# Side-chain swaps in a minibinder against the bacterial UPF0234 protein CMF80_05535

The target, which may be one domain of the full protein: MPSFDIENTIDIQEIDNAVNTVKRDIATRYDFKGTESTIELNKTDLKIKIQTDTEYKLQAIIDMLENRSISRKISVKTYKYNSIEKASGNSVRQNVDLQSGISKETCKKINAFIKTLKLKVNSQIIGDKLRVSAKKIDDLQNIIQMVKEQNFEIPLQFVNMKK

The 65-residue starting binder: SRERAYRASIEYVKELLRGEPTEEDLQRAYVIFRKMRKQGAPEEFLIEFSELLGRLNELVAELQQ

Modelled complex:
Amino acid sequence: MPSFDIENTIDIQEIDNAVNTVKRDIATRYDFKGTESTIELNKTDLKIKIQTDTEYKLQAIIDMLENRSISRKISVKTYKYNSIEKASGNSVRQNVDLQSGISKETCKKINAFIKTLKLKVNSQIIGDKLRVSAKKIDDLQNIIQMVKEQNFEIPLQFVNMKK
Amino acid sequence: SRERAYRASIEYVKELLRGEPTEEDLQRAYVIFRKMRKQGAPEEFLIEFSELLGRLNELVAELQQ
């Protein structure tokens, strides 16, 4: 039976490349000269930690991260920004989670959305991804387009199309 | 059309790259980029603008040395 998978995979090396480019940007800009500004990727925890002097500079670092990510074709929906925290010396810190995989809650939302389309399809949650099957490949293509248009809060890839 | 506006924004940054852009010019370009993203500009425009913006950042830094 025709099927495809809905998943969210990240390319950690490309994210690392984007982060390293942002480190260079920070090191070369005059508005950051003399500041204690850092951006660090933890590949094990899938987290980016940003620390700098002010919320204004924090936003500038986020702008650089998102710019360098987009130029590498990394979806900025990958980045979940946690609350800004105050650190000693009036500095600010922000942790950014890299959203890898699809949470059970988001899987249920996608599954419920697919059911509203009233197509003859089966959608099954498998771990951190979904498998969608139907008798007609055209119905699968329609589902892919409609899920893309729904603009879910994480990046989604539609892979493993089988006849 | 919005597509004409996106192309005009791209040409604006290209013109900055031909001159001696300031930090204020760089900040204005970032504001334009955020507006394009918020409006849902097509990915191709976002990628092209982001590449030019990276080059603009590097040129501004070089000119300040």

The site is mostly helical. It mixes the target's acidic D25, D31, D63 and E66 with its basic R29, R68 and K73, around uncharged residues such as N67, I70 and S71. The binder meets it with its second helix (contacts from E23 to R37) and its third (I47 to Q64).

All structures and changes in binding here come from computation, not experiment. Each variant is compared with the parent sequence, meaning the best design so far, and every swap is in the binder.

## E58K

E58K is predicted to bind more weakly. The binder's E58, on helix 3, forms a salt bridge with the target's R68, whereas lysine finds no lasting partner. Reversing the charge beside an arginine probably explains the loss, and E58 stays.

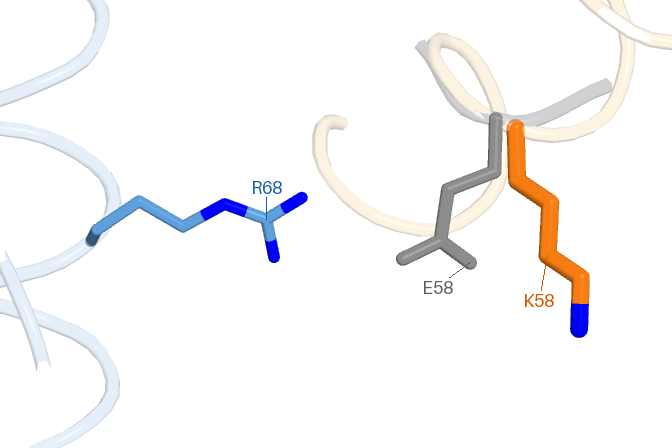
E58K near the target's R68, with the old side chain in gray, the new one in orange and target residues in blue. The close-ups each come from a single predicted structure, whose polar contacts are dashed; the description keeps to bonds found in a majority of the models.

## A8E + Q64A

With A8E + Q64A, computed binding is essentially unchanged. Position 8, on helix 1, makes no steady contact with the target as either residue. On helix 3, Q64 rests against the target's Y30, which alanine only grazes. The glutamine's contact seems to be worth little, and the parent sequence is kept.

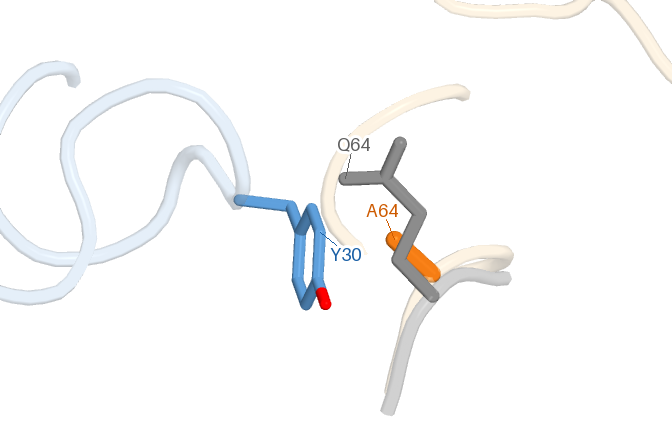
Q64A beside the target's Y30.

## Y30L + I47L

Y30L + I47L is a far poorer predicted binder and is dropped. In the parent sequence, the binder's Y30 lies against the target's D63, and its I47 against the target's K73. The variant cannot be placed reliably on the target, so there are no new contacts to read, and either swap could be responsible.

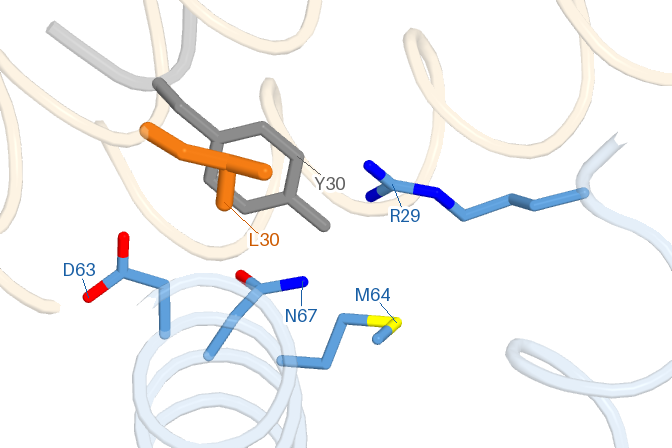
Y30L with the target's R29, D63, M64 and N67.

## L46Y

L46Y is expected to hurt greatly. The binder's L46, on helix 3, only brushes the target's I70, yet with tyrosine the modelled complex becomes uncertain. Leucine may help hold the binder's own helices together, in a space unsuited to a ring. It stays.

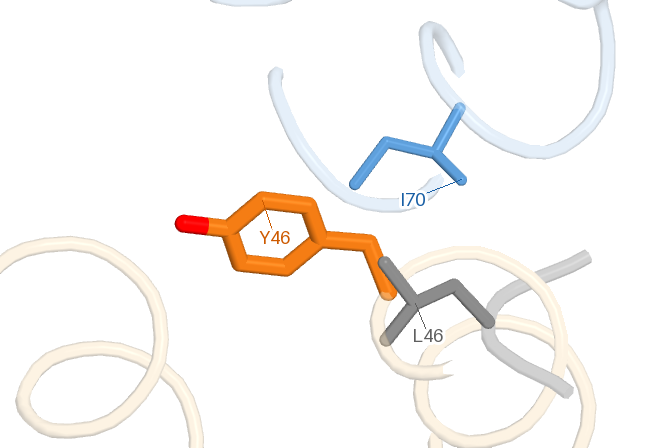
L46Y near the target's I70.

## Q27V + L46F

Computed binding falls sharply with Q27V + L46F, and neither swap is kept. Valine cannot make the side-chain hydrogen bond that the binder's Q27 forms with the target's Y56, while phenylalanine puts another ring at position 46. No dependable binding mode emerges. Given L46Y, the ring alone might be enough, so this says little about Q27.

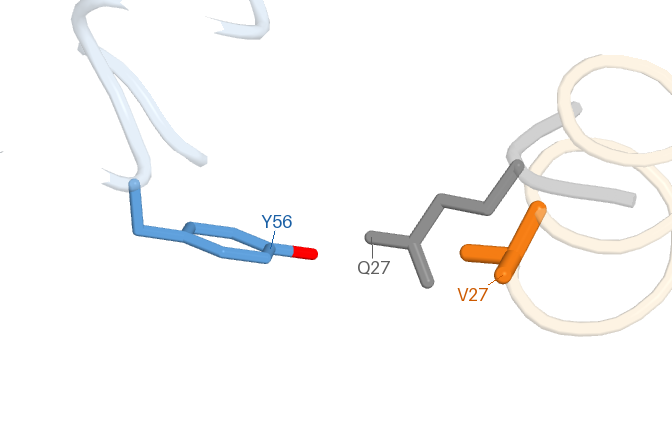
Q27V near the target's Y56, with the variant overlaid on the parent sequence's pose.

## L26Y + Q64P

L26Y + Q64P is far inferior by the score and is set aside. The binder's L26 just reaches the target's R29, and its Q64 meets the target's Y30, but the variant has no trustworthy placement. Proline could disturb the end of helix 3 and tyrosine could crowd helix 2, though their effects cannot be separated.

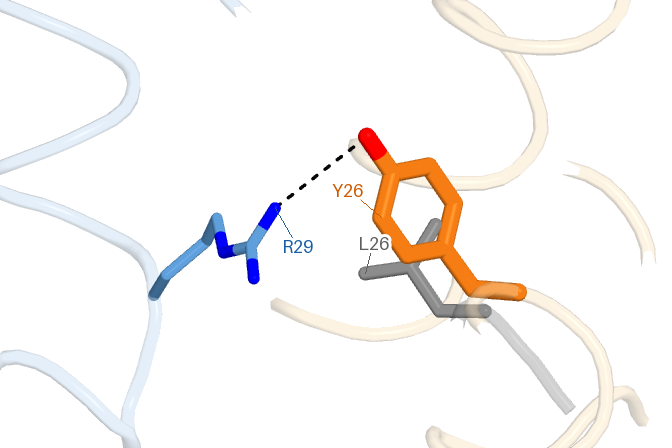
L26Y beside the target's R29.

## E23F + Q64M

E23F + Q64M is predicted to bind much more tightly and becomes the parent sequence. The binder's E23 sits against the target's D31, bringing like charges together. Phenylalanine keeps that contact and should remove the repulsion.

Methionine keeps position 64 against the target's Y30, with a flexible, nonpolar side chain suited to an aromatic ring. The binder's E51 also comes into contact with the target's S71. Both swaps make chemical sense, and the gain belongs to the pair.

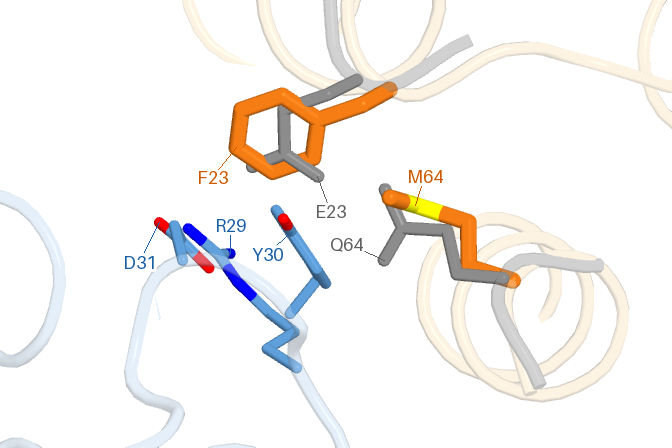
E23F + Q64M with the target's R29, Y30 and D31.

## L26F

L26F makes no real difference to predicted binding. Like leucine, phenylalanine only skims the target's R29. Elsewhere, the binder's Y30 gains a hydrogen bond to the backbone of the target's D63, while the binder's N57 loses its bond to the target's R29. A ring is tolerated here without evident benefit, so L26 stays.

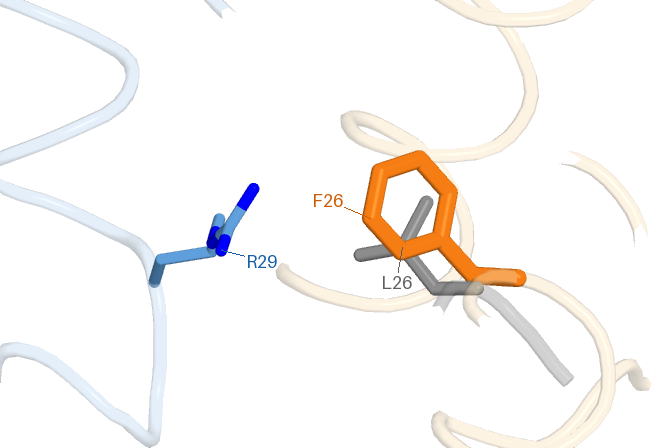
L26F next to the target's R29.

## L46E

L46E sends computed binding far down. Glutamate replaces the leucine near the target's I70, and the position of the binder becomes unclear. A charge would be costly in a partly buried, nonpolar spot, which fits a structural role for L46. The swap is discarded.

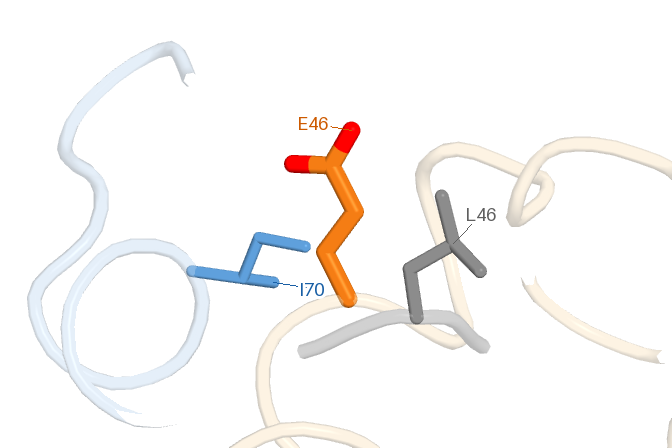
L46E near the target's I70, with the variant overlaid on the parent sequence's pose.

## Y30R

Y30R is a much poorer predicted binder. The binder's tyrosine, on helix 2, lies against the target's D63, so arginine might seem a natural salt-bridge partner. However, no convincing complex forms in the model. The target's R29 is also nearby and could oppose a positive charge, but there are no contacts to confirm this. Tyrosine stays.

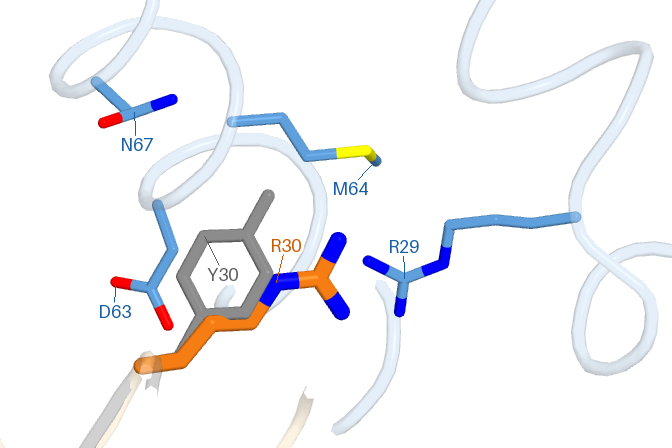
Y30R with the target's R29, D63, M64 and N67, the variant overlaid on the parent sequence's pose.

## Y30M + R37D

Y30M + R37D is expected to hurt badly and is not carried forward. Besides the ring at binder position 30, it removes R37, which forms a salt bridge with the target's E66 and leans on its I70. Aspartate would offer that glutamate a like charge. This is a plausible cause, but the variant's placement is unreliable and methionine may share the blame.

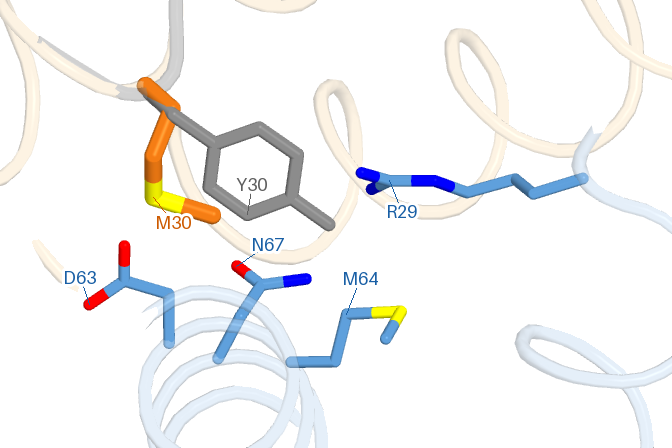
Y30M with the target's R29, D63, M64 and N67, the variant overlaid on the parent sequence's pose.

## S50A

S50A is superior by the score and joins the parent sequence. The binder's S50, on helix 3, nestles among the target's N67, I70 and S71, with hydrogen bonds to N67 and to the backbone of S71. Alanine keeps the contacts with I70 and S71, although the hydrogen bonds no longer appear in this model.

Alanine favors helices and avoids burying a hydroxyl beside the nonpolar I70. Those advantages may outweigh what serine's polar contacts provide.

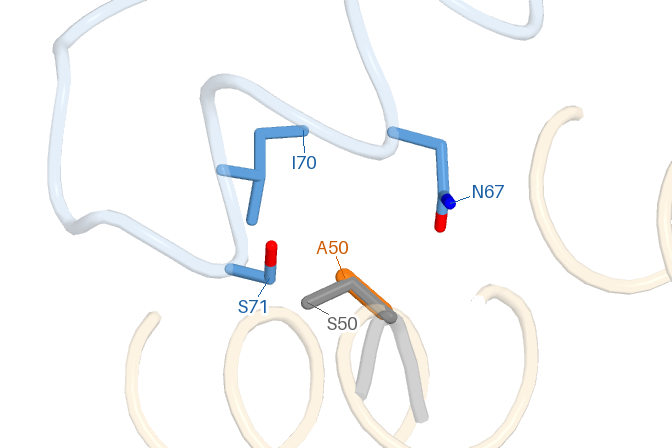
S50A among the target's N67, I70 and S71.

## Y30A + R34I

Y30A + R34I leaves computed binding about level, and the parent sequence stands. The binder's Y30 touches the target's D63 and its R34 forms a salt bridge there, while neither replacement holds a steady contact. The hydrogen bond from the binder's Q27 to the target's Y56 also disappears.

The contacts do not explain why so much can be lost so cheaply. Tyrosine is evidently dispensable in this combination, so the earlier results at position 30 cannot simply reflect a need for its ring.

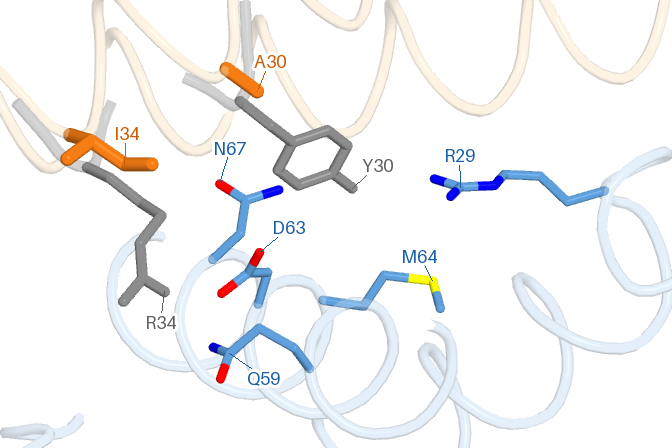
Y30A + R34I with the target's R29, Q59, D63, M64 and N67.

## F23L

F23L is predicted to weaken binding, so phenylalanine stays. Both side chains touch the target's D31, and the binder's Y30 picks up a contact with the target's N67. Since both residues are uncharged, position 23 seems to offer more than relief from repulsion. The broader, flat ring probably covers this patch better.

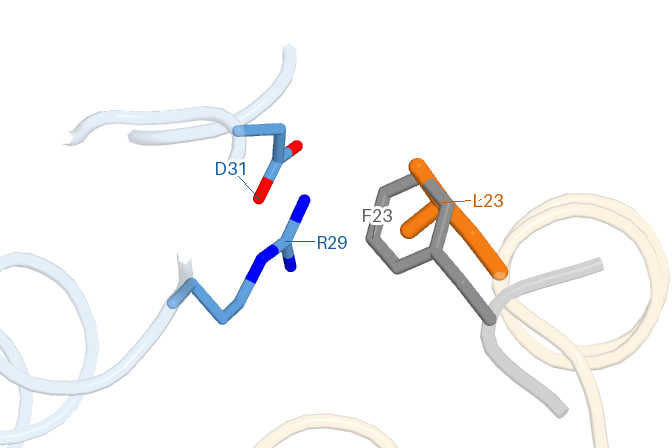
F23L beside the target's R29 and D31.

## G54S

Computed binding drops steeply with G54S, and glycine is retained. The binder's G54, on helix 3, makes only slight contact with the target's N67 and R68, whereas serine hydrogen-bonds to both.

Contacts also shift on helix 2: the binder's R37 leaves the target's I70 and meets V76, and the binder's Y30 and R34 reach the target's M64 and Q59, respectively. This suggests that even a small side chain at position 54 nudges the binder out of its seat, at a cost the new hydrogen bonds do not repay.

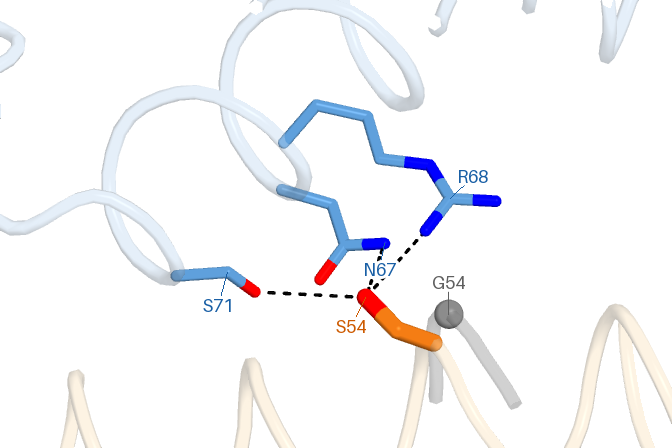
G54S with the target's N67, R68 and S71.

## L46R

L46R is predicted to bind far more weakly and is left behind. A long, positive side chain replaces the leucine at the edge of the target's I70, and the model settles on no reliable arrangement. With rings and both charges faring poorly, the likeliest reading is that the binder needs leucine's shape and nonpolar character here.

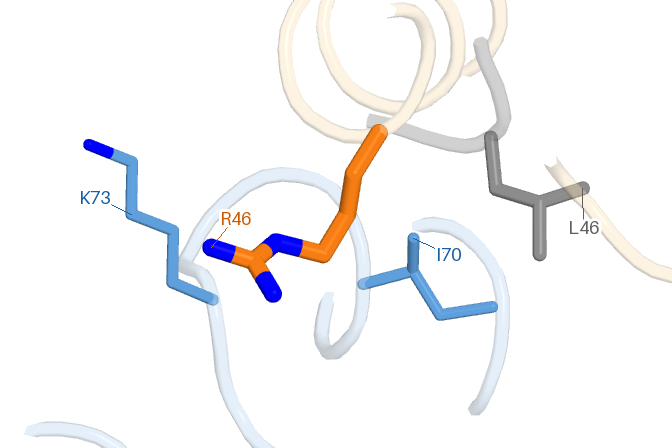
L46R near the target's I70 and K73, with the variant overlaid on the parent sequence's pose.

## N57Q

N57Q is expected to help and enters the parent sequence. The binder's N57, on helix 3, hydrogen-bonds to the target's D25 and R29, as its amide can both donate and accept. Glutamine preserves those bonds and also rests against the target's D25, R29 and M64. The binder's F23 gains contact with the target's R29 as well. The extra methylene appears to fill space while keeping the polar chemistry intact.

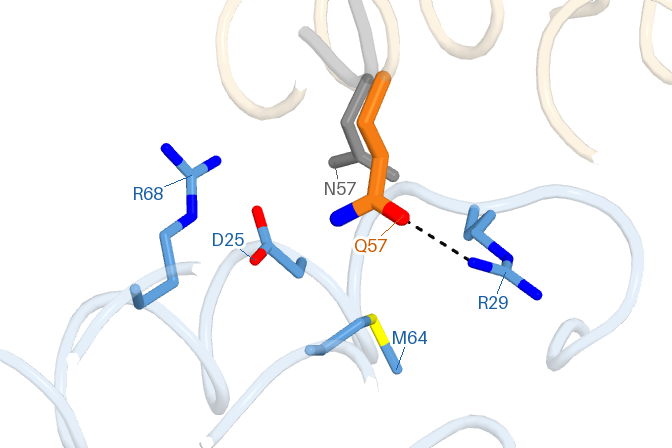
N57Q with the target's D25, R29, M64 and R68.

## The resulting design

The best design overall carries E23F + S50A + N57Q + Q64M: SRERAYRASIEYVKELLRGEPTFEDLQRAYVIFRKMRKQGAPEEFLIEFAELLGRLQELVAELMQ

It is a far better predicted binder than the starting sequence, and its interface is modelled with confidence. In this complex, the binder's A50 shows a backbone hydrogen bond to the target's N67, which needs no serine hydroxyl.

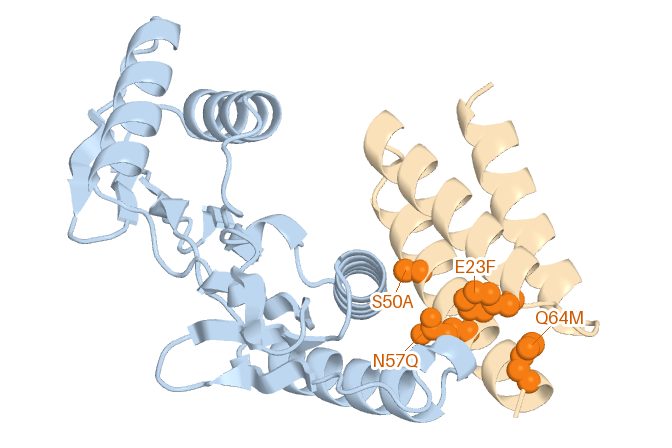
The whole final complex, with the target in pale blue, the binder in pale orange and side chains that differ from the start as orange spheres.

## What this target wants from a binder

On the binder's helix 2, the predictions favor an aromatic residue at position 23, over the target's R29, Y30 and D31. The binder's F33 covers the target's N67 and I70, though it was never varied. Its R37 pairs with the target's E66 and was replaced only alongside another swap.

On helix 3, they favor glycine at 54 and alanine at 50, close against the target's helix around N67. Position 57 suits a long amide bridging the target's D25 and R29, and position 58 an acid facing its R68. Methionine at 64 fits against the target's Y30, although its separate contribution is unknown.

The predictions argue against rings or charges in place of the binder's L46, lysine at 58, serine at 54 and arginine at 30. The binder's Y30 and R34 can be exchanged together for alanine and isoleucine with little computed effect. Overall, the models favor a close fit and compatible charges over simply adding hydrogen bonds.